Target, a DUF306 domain-containing protein: MKPLLALGLLAAALAGCAGKPVQLETERTYSVEWIGERPLIDNSHLTIILGEDGRAYGNAGCNHWFASYTRDGDKLSFSDAGSTRKMCAPALMEQENRFLQSLTTIERWDISPIDQLRLWPASGKPIRLWPDK

Starting antibody Fv, numbered sequentially along each chain: VH: EVQLVQSGAEVKKPGASVKVSCKASGYTFTDYLMHWVRQAPGQGLEWIGGIFPARSVPFYRRKFQGRVTMTADTSTSTVYMELSSLRSEDTAVYYCAREDLDINTIEYWGQGTLVTVSS VL: DVQVTQSPSSLSASVGDRVTITCRSSESIPEGSYFNSLSWYLHKPGKAPQLLIYEISSRLSGVPDRFSGSGSGTDFTLTISSLQPEDFATYYCQQSDDLKLTFGQGTKVEIK

Here is the predicted structure of the unmutated complex.
Amino acid sequence: MKPLLALGLLAAALAGCAGKPVQLETERTYSVEWIGERPLIDNSHLTIILGEDGRAYGNAGCNHWFASYTRDGDKLSFSDAGSTRKMCAPALMEQENRFLQSLTTIERWDISPIDQLRLWPASGKPIRLWPDK
Amino acid sequence: EVQLVQSGAEVKKPGASVKVSCKASGYTFTDYLMHWVRQAPGQGLEWIGGIFPARSVPFYRRKFQGRVTMTADTSTSTVYMELSSLRSEDTAVYYCAREDLDINTIEYWGQGTLVTVSS
Amino acid sequence: DVQVTQSPSSLSASVGDRVTITCRSSESIPEGSYFNSLSWYLHKPGKAPQLLIYEISSRLSGVPDRFSGSGSGTDFTLTISSLQPEDFATYYCQQSDDLKLTFGQGTKVEIK
Repeated sequence: MKPLLALGLLAAALAGCAGKPVQLETERTYSVEWIGERPLIDNSHLTIILGEDGRAYGNAGCNHWFASYTRDGDKLSFSDAGSTRKMCAPALMEQENRFLQSLTTIERWDISPIDQLRLWPASGKPIRLWPDK
Repeated sequence: EVQLVQSGAEVKKPGASVKVSCKASGYTFTDYLMHWVRQAPGQGLEWIGGIFPARSVPFYRRKFQGRVTMTADTSTSTVYMELSSLRSEDTAVYYCAREDLDINTIEYWGQGTLVTVSS
Repeated sequence: DVQVTQSPSSLSASVGDRVTITCRSSESIPEGSYFNSLSWYLHKPGKAPQLLIYEISSRLSGVPDRFSGSGSGTDFTLTISSLQPEDFATYYCQQSDDLKLTFGQGTKVEIK
């Protein structure tokens, strides 16, 4: 007699649990893919890490680099950039110098429709990065 | 000829702070980053963090974030590591160590500074 | 954080023995990076650590050729081909991941 429909229901619609969208996070490593109009040369690896205390650093291909940064919402700027003083192959040194110079031009950031981090100068193409791991 | 000479041993009570110095010589101080590594009794080596001495830019292991402060004084070629809110498990020998950029690893070590935390 | 595990924690050996110490990283070390690599150190009581091997397999100048390093991915090995009296020490692997360093827990090599 009489069914007890266990309407087992309840959807566990915890849709928000799948991986978070990319955000600009402190203490997170971001790997550079493009510097403006140019992709990284083969077999190079450049990174940006934003520290909690207004300091930025990472790897610029040949040397470790460092700078100060400020962030207010989508506004982002770097200052006082420098690096350690190792010599590598000329192509890697050229890319490293171009990367460090491009940082001085950055004014803002956003996240692209494919979840790529982009750092934008006032005009021209951005630095494009992916979060590591 | 690279030398890293550290300050002398310290005895501290729990809750205090300690500041260890590391004076560098024999190279261009601002061209190389400096690490801090410790070894507690009967334990292995533990990385604490490091610093770019040019403009005194530190980076820390997450475990120590909030308790450690690293600074550099380019006029004296000296790096400092300050560890606060000391506990007995912070008893260790603390080393400054310079990375050699040609080989991308630590090659030069200070003599070590024993910090003892006891009631 | 990267975890690095050494094996064994200790071993006893005689002069002339071949000794092998392994190191396993929780994350793969990419090939060709200046900033992601593995090194080996020797540490004796009362002295600072001493670098032996950098970049997985490169022997530091002045280190005897009985010491060799090898490995890739997550698995790395230090080999001492013929143990000498001065080789009784604790050995550490150290992984570099960008600016972050992780040491293994150490392997103590004792005289049998």

All structures and outcomes here are computed predictions, untested by experiment.

## Design 1: Heavy-chain V57I

Heavy-chain V57, in CDR-H2, rests against target R55 and F66. What does the extra methyl group of V57I do?

Result: Predicted affinity is lower, and the starting design remains the current lead. No reliable binding arrangement emerges, so contacts cannot explain why.

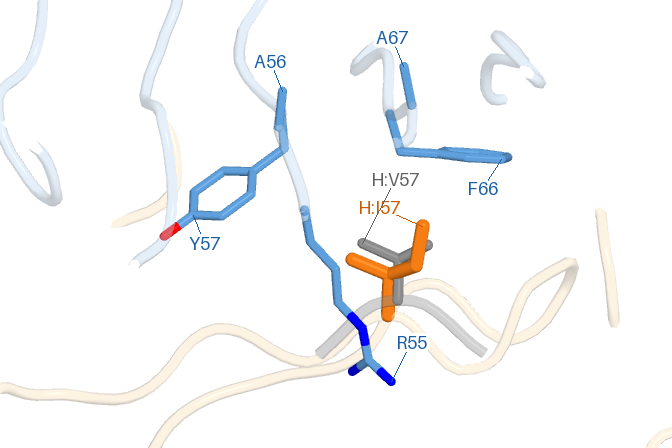
Heavy-chain V57I near target R55 and F66, with the old side chain gray, the new one orange and target residues blue. Throughout, dashed lines are the polar contacts of just the one model drawn; the discussion ignores those that don't recur across predictions.

## Design 2: Light-chain Y34P

In CDR-L1, light-chain Y34 touches target L92. How does Y34P fare?

Result: It is predicted to be damaging, and the antibody's placement becomes uncertain. Proline removes the aromatic ring and may also distort the loop.

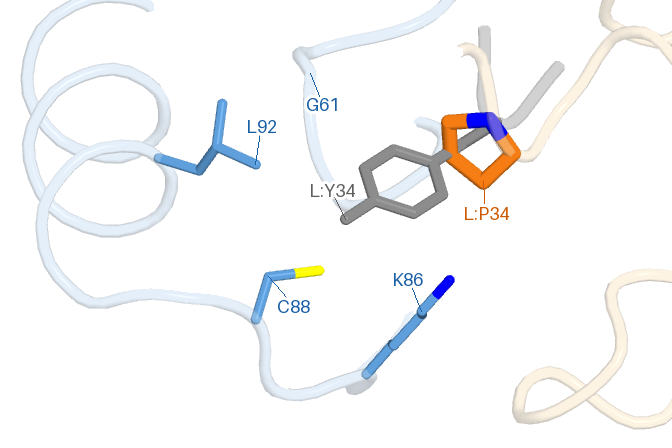
Light-chain Y34P near target C88 and L92.

## Design 3: Heavy-chain V57L/light-chain G32R

Heavy-chain V57 contacts target R55 and F66, while light-chain G32, in CDR-L1, grazes target N43. What if they become leucine and arginine, respectively?

Result: The predicted effect is negative. The complex cannot be modelled reliably, and neither substitution can be singled out.

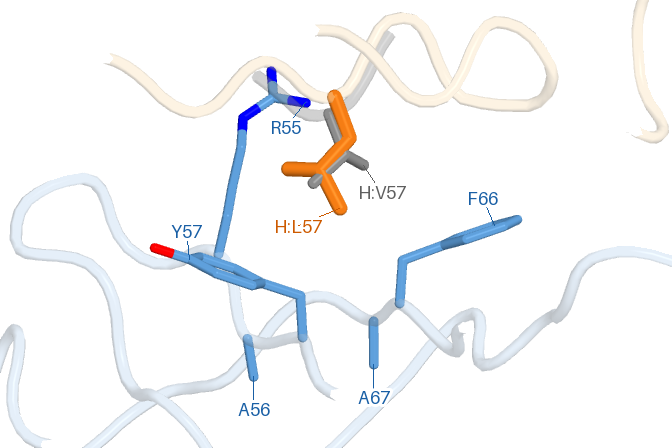
Heavy-chain V57L near target R55 and F66.

## Design 4: Heavy-chain R55N/V57I

In CDR-H2, heavy-chain R55 lies against target F66 and D80, and heavy-chain V57 against target R55 and F66. What comes of R55N/V57I?

Result: The pair is predicted to be advantageous and becomes the current lead. The asparagine hydrogen-bonds to the target backbone at F66 and D80, and the isoleucine adds target A67 to valine's contacts. Since V57I alone is unfavorable, those bonds probably make the difference; whether isoleucine helps is unknown.

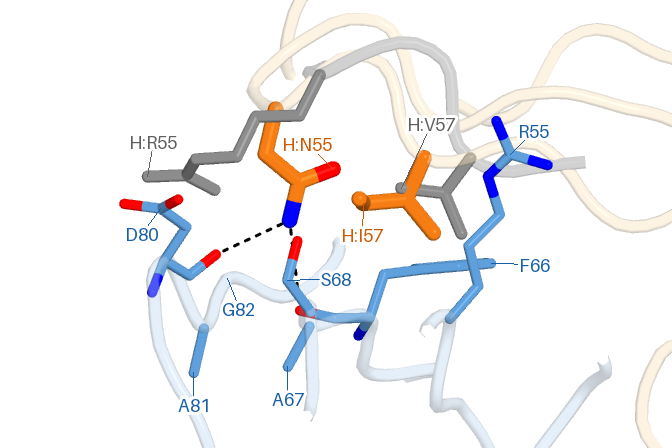
Heavy-chain R55N/V57I near target R55, F66, A67 and D80.

## Design 5: Heavy-chain I57F

Heavy-chain I57 now meets target R55, F66 and A67. How does an aromatic ring compare?

Result: Predicted affinity is lower. Phenylalanine touches the same residues, and heavy-chain E99 gains a hydrogen bond to target H64. However, heavy-chain N55 loses its bond to target F66 and heavy-chain F59 leaves target Y57, suggesting that the ring displaces its neighbors.

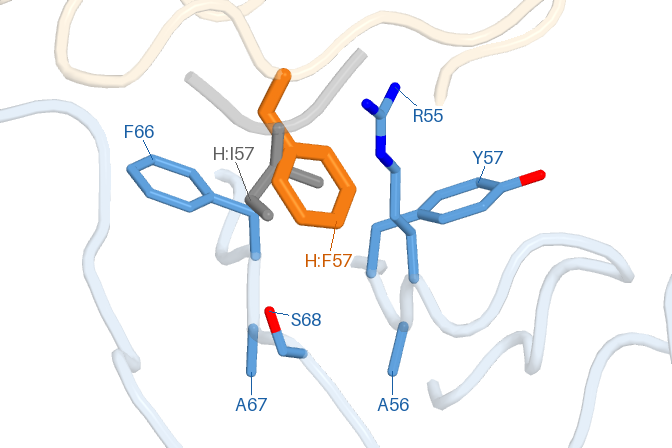
Heavy-chain I57F near target R55, F66 and A67.

## Design 6: Heavy-chain F52T/E99N

Heavy-chain F52, in CDR-H2, covers target F66, G82, S83 and T84; heavy-chain E99, in CDR-H3, only brushes target H64. What follows from F52T/E99N?

Result: The predicted effect is strongly negative, with no dependable model of the complex. Losing the broad phenyl ring is a plausible cause, but E99N may contribute.

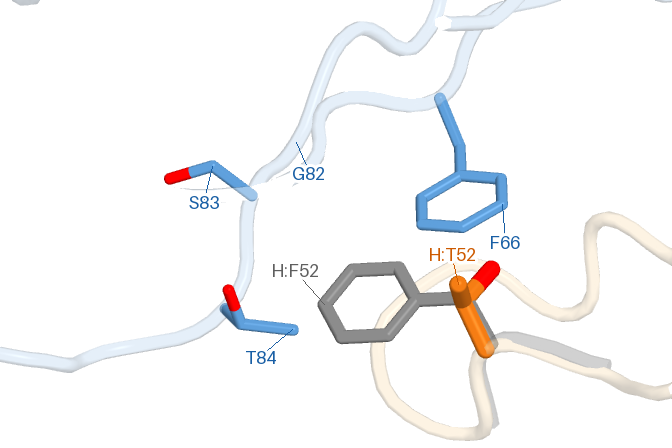
Heavy-chain F52T, overlaid on the earlier design's pose, near target F66, G82, S83 and T84.

## Design 7: Heavy-chain N55D/light-chain F35L

Heavy-chain N55 bonds to the target backbone at F66 and D80. Light-chain F35, in CDR-L1, touches target H45, N59 and G61. What do aspartate and leucine do in their places?

Result: Predicted affinity is much lower. The antibody finds no convincing position, and this design alone cannot separate the two substitutions.

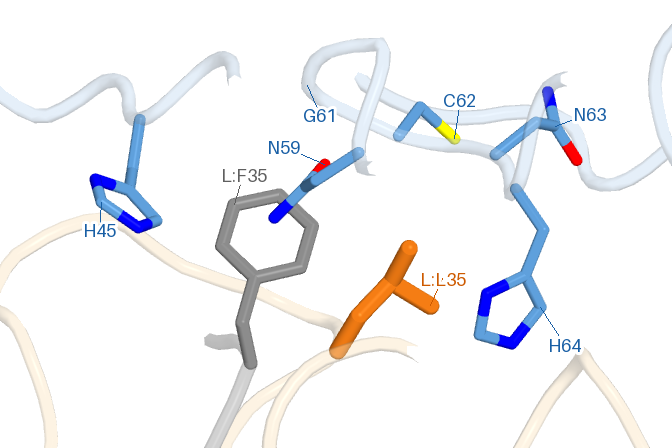
Light-chain F35L near target H45, N59 and G61.

## Design 8: Heavy-chain F52Q

What happens when the only change is glutamine for heavy-chain F52, the ring against target F66 and G82 to T84?

Result: F52Q is predicted to be severely damaging, leaving the binding arrangement unresolved. A flexible, polar side chain probably cannot replace the flat surface that phenylalanine offers this patch.

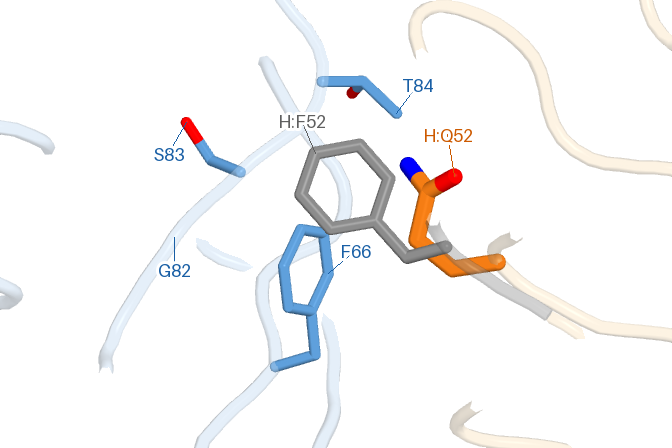
Heavy-chain F52Q near target F66, G82, S83 and T84.

## Design 9: Light-chain F35L

Light-chain F35 still sits against target H45, N59 and G61. What does F35L do by itself?

Result: Predicted affinity is higher, making this the current lead. Leucine contacts target N59, N63 and H64. Light-chain S33 now touches target H45 and hydrogen-bonds to target N59, while heavy-chain E99 bonds to target H64. The smaller side chain may let its neighbors settle closer.

This also implicates heavy-chain N55D in design 7: aspartate lacks asparagine's hydrogen-bond donor and may be repelled by target D80.

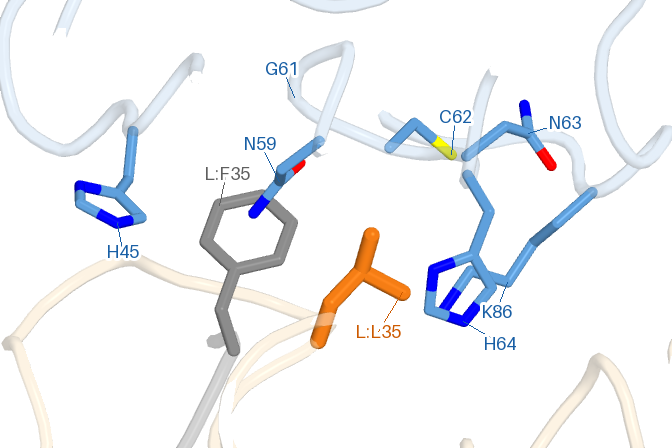
Light-chain F35L near target N59, N63 and H64.

## Design 10: Light-chain D98N

Light-chain D98, in CDR-L3, hydrogen-bonds to target T47. What if D98N removes its charge?

Result: The substitution is predicted to be damaging. Asparagine keeps the bond and rests against target T47 and I49, and light-chain K100 gains a salt bridge to target E27. These gains leave the outcome unexplained.

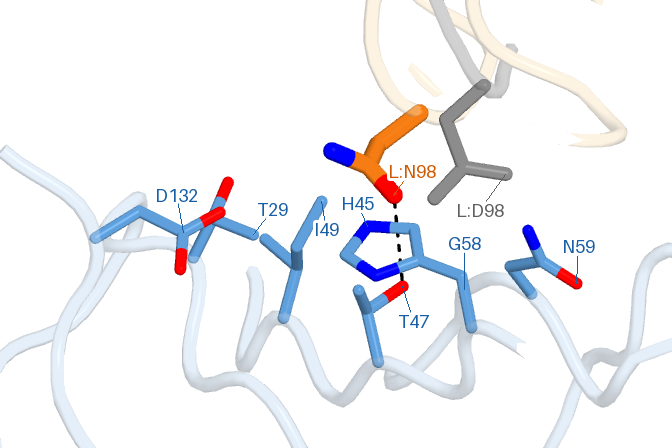
Light-chain D98N near target T47 and I49.

## Design 11: Light-chain S33G

In CDR-L1, light-chain S33 touches target H45 and bonds to target N59. How does glycine compare?

Result: Predicted affinity is lower. Glycine only skims target H45, so the likely cost is the lost hydrogen bond, perhaps along with a looser loop.

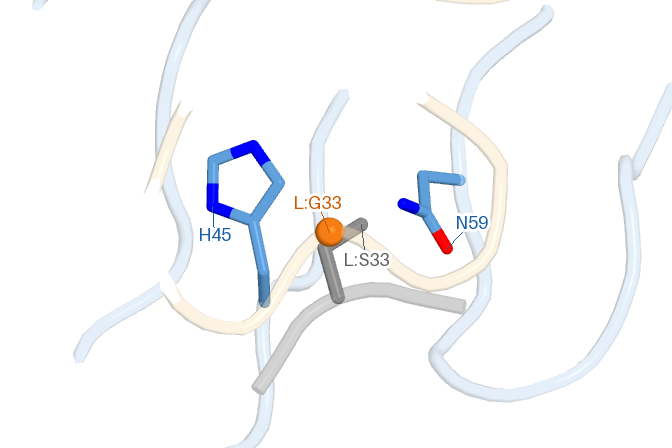
Light-chain S33G near target H45 and N59.

## Design 12: Heavy-chain F52Y/light-chain L99I

Heavy-chain F52 spans target F66 and G82 to T84; light-chain L99, in CDR-L3, meets target Y57, H64 and F66. What do two conservative substitutions bring?

Result: Their predicted effect is negative. Isoleucine keeps leucine's partners, while tyrosine loses target G82 but bonds to the backbone of target S83. Heavy-chain N55 loses its bond to target F66, and heavy-chain F59 leaves target Y57. Those losses may explain the outcome, and either substitution could cause them.

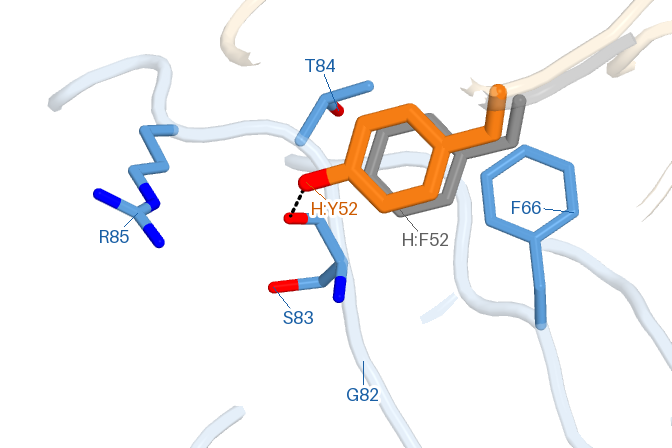
Heavy-chain F52Y near target F66, G82, S83 and T84.

## Design 13: Light-chain G32S

Light-chain G32 lies just within reach of target N43 and S44. What does adding a small side chain do?

Result: G32S is predicted to be damaging, although serine makes fuller contact with target N43. Perhaps the loop depends on glycine's backbone freedom.

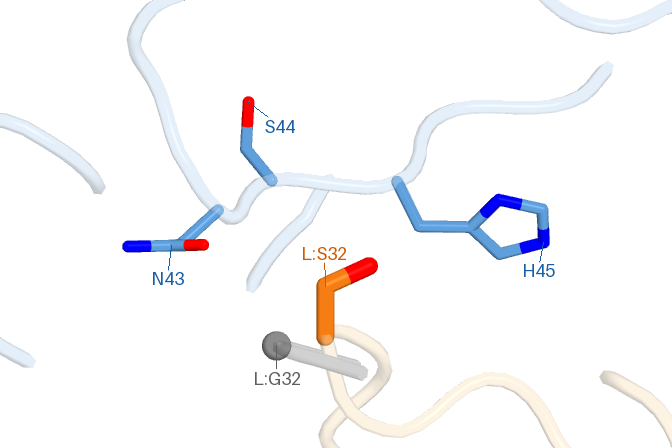
Light-chain G32S near target N43 and S44.

## Design 14: Light-chain L35E

Light-chain L35 sits among the polar target residues N59, N63 and H64. How does glutamate fare there?

Result: Predicted affinity is lower. Glutamate touches target H45 instead, light-chain S33 loses target H45 and N59, and light-chain Y34 loses target C88. Though polar, this patch seems to prefer a nonpolar partner.

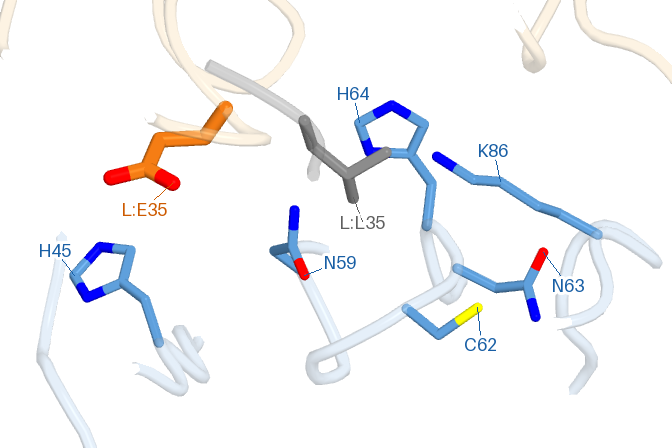
Light-chain L35E near target H45, N59, N63 and H64.

## Design 15: Heavy-chain L101I

Heavy-chain L101, in CDR-H3, leans on target T84. What happens when L101I moves the side chain's branch point?

Result: The predicted effect is positive, and this design becomes the current lead. Isoleucine still touches target T84, while heavy-chain L33 no longer does. The contacts do not explain the gain, though branching nearer the backbone might steady the loop.

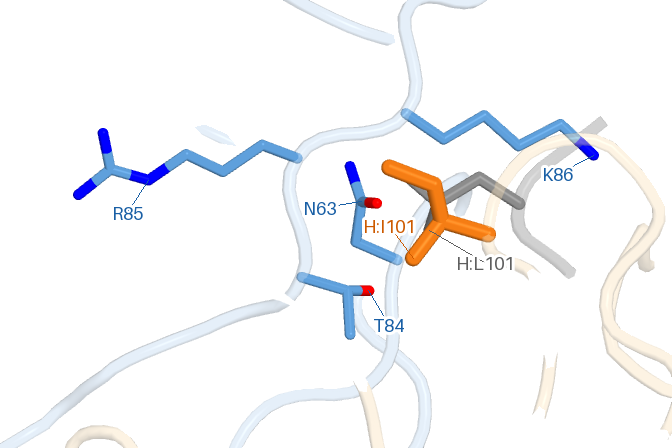
Heavy-chain L101I near target T84 and K86.

## Design 16: Heavy-chain D31E

Heavy-chain D31, in CDR-H1, scarcely reaches target T84. What does a longer acidic side chain do?

Result: D31E is predicted to be tolerated, with about the same affinity, and is not carried forward. Glutamate's contact is equally faint, probably because this position lies at the interface's edge.

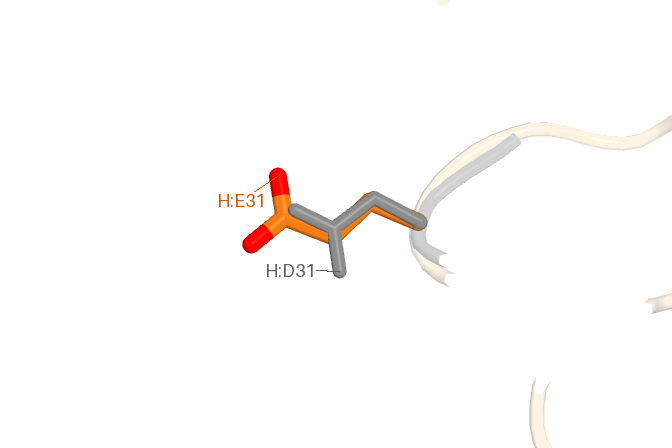
Close-up of heavy-chain D31E.

## Design 17: Light-chain G32D

Light-chain G32 now grazes target N43, S44 and H45. What does aspartate do here?

Result: Predicted affinity is lower. Aspartate presses against target N43, and heavy-chain D31 gains a salt bridge to target R85. However, light-chain P30 leaves target H45, and heavy-chain R62 loses its bond to the backbone of target E27. As with serine, replacing glycine may strain the loop.

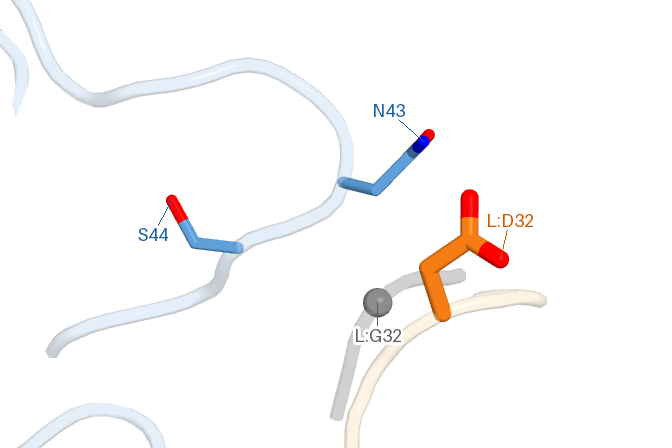
Light-chain G32D near target N43 and S44.

## What this target wants

Design 15 is the best overall, with far higher predicted affinity than the start. It carries heavy-chain R55N/V57I/L101I and light-chain F35L.

Its sequence: VH: EVQLVQSGAEVKKPGASVKVSCKASGYTFTDYLMHWVRQAPGQGLEWIGGIFPANSIPFYRRKFQGRVTMTADTSTSTVYMELSSLRSEDTAVYYCAREDIDINTIEYWGQGTLVTVSS VL: DVQVTQSPSSLSASVGDRVTITCRSSESIPEGSYLNSLSWYLHKPGKAPQLLIYEISSRLSGVPDRFSGSGSGTDFTLTISSLQPEDFATYYCQQSDDLKLTFGQGTKVEIK

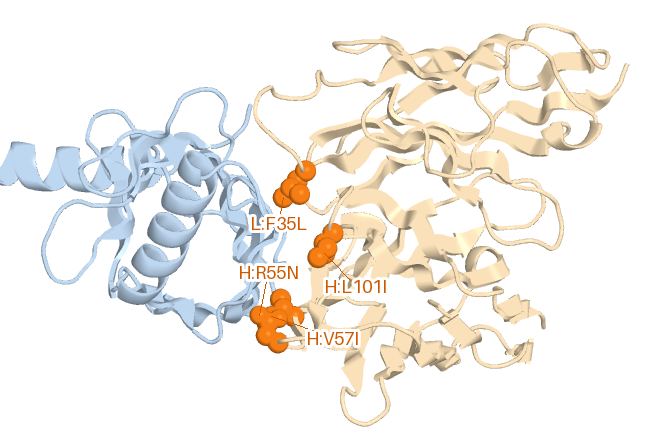
The final complex, with the target pale blue, the binder pale orange and the substituted side chains as orange spheres.

Around target F66 and the D80 to T84 loop, the predictions favor heavy-chain side chains that combine close packing with backbone hydrogen bonds: a phenyl ring at 52, a neutral amide at 55 paired with isoleucine at 57, and isoleucine at 101.

Around target H45, T47, N59 and H64, they favor light-chain glycine at 32, a hydrogen-bonding serine at 33, a medium-sized nonpolar leucine at 35 and aspartate at 98. Light-chain Y34 extends the interface to target C88 and L92, while light-chain L99 and heavy-chain F59 cover target Y57 and F66.

On the heavy chain, the predictions argue against polar replacements at 52, a negative charge at 55 and aromatic bulk at 57. On the light chain, they argue against adding a side chain at 32, removing one at 33, proline at 34, an acid at 35 and loss of the charge at 98. A new contact alone is a poor guide, since several designs gain one and still have lower predicted affinity.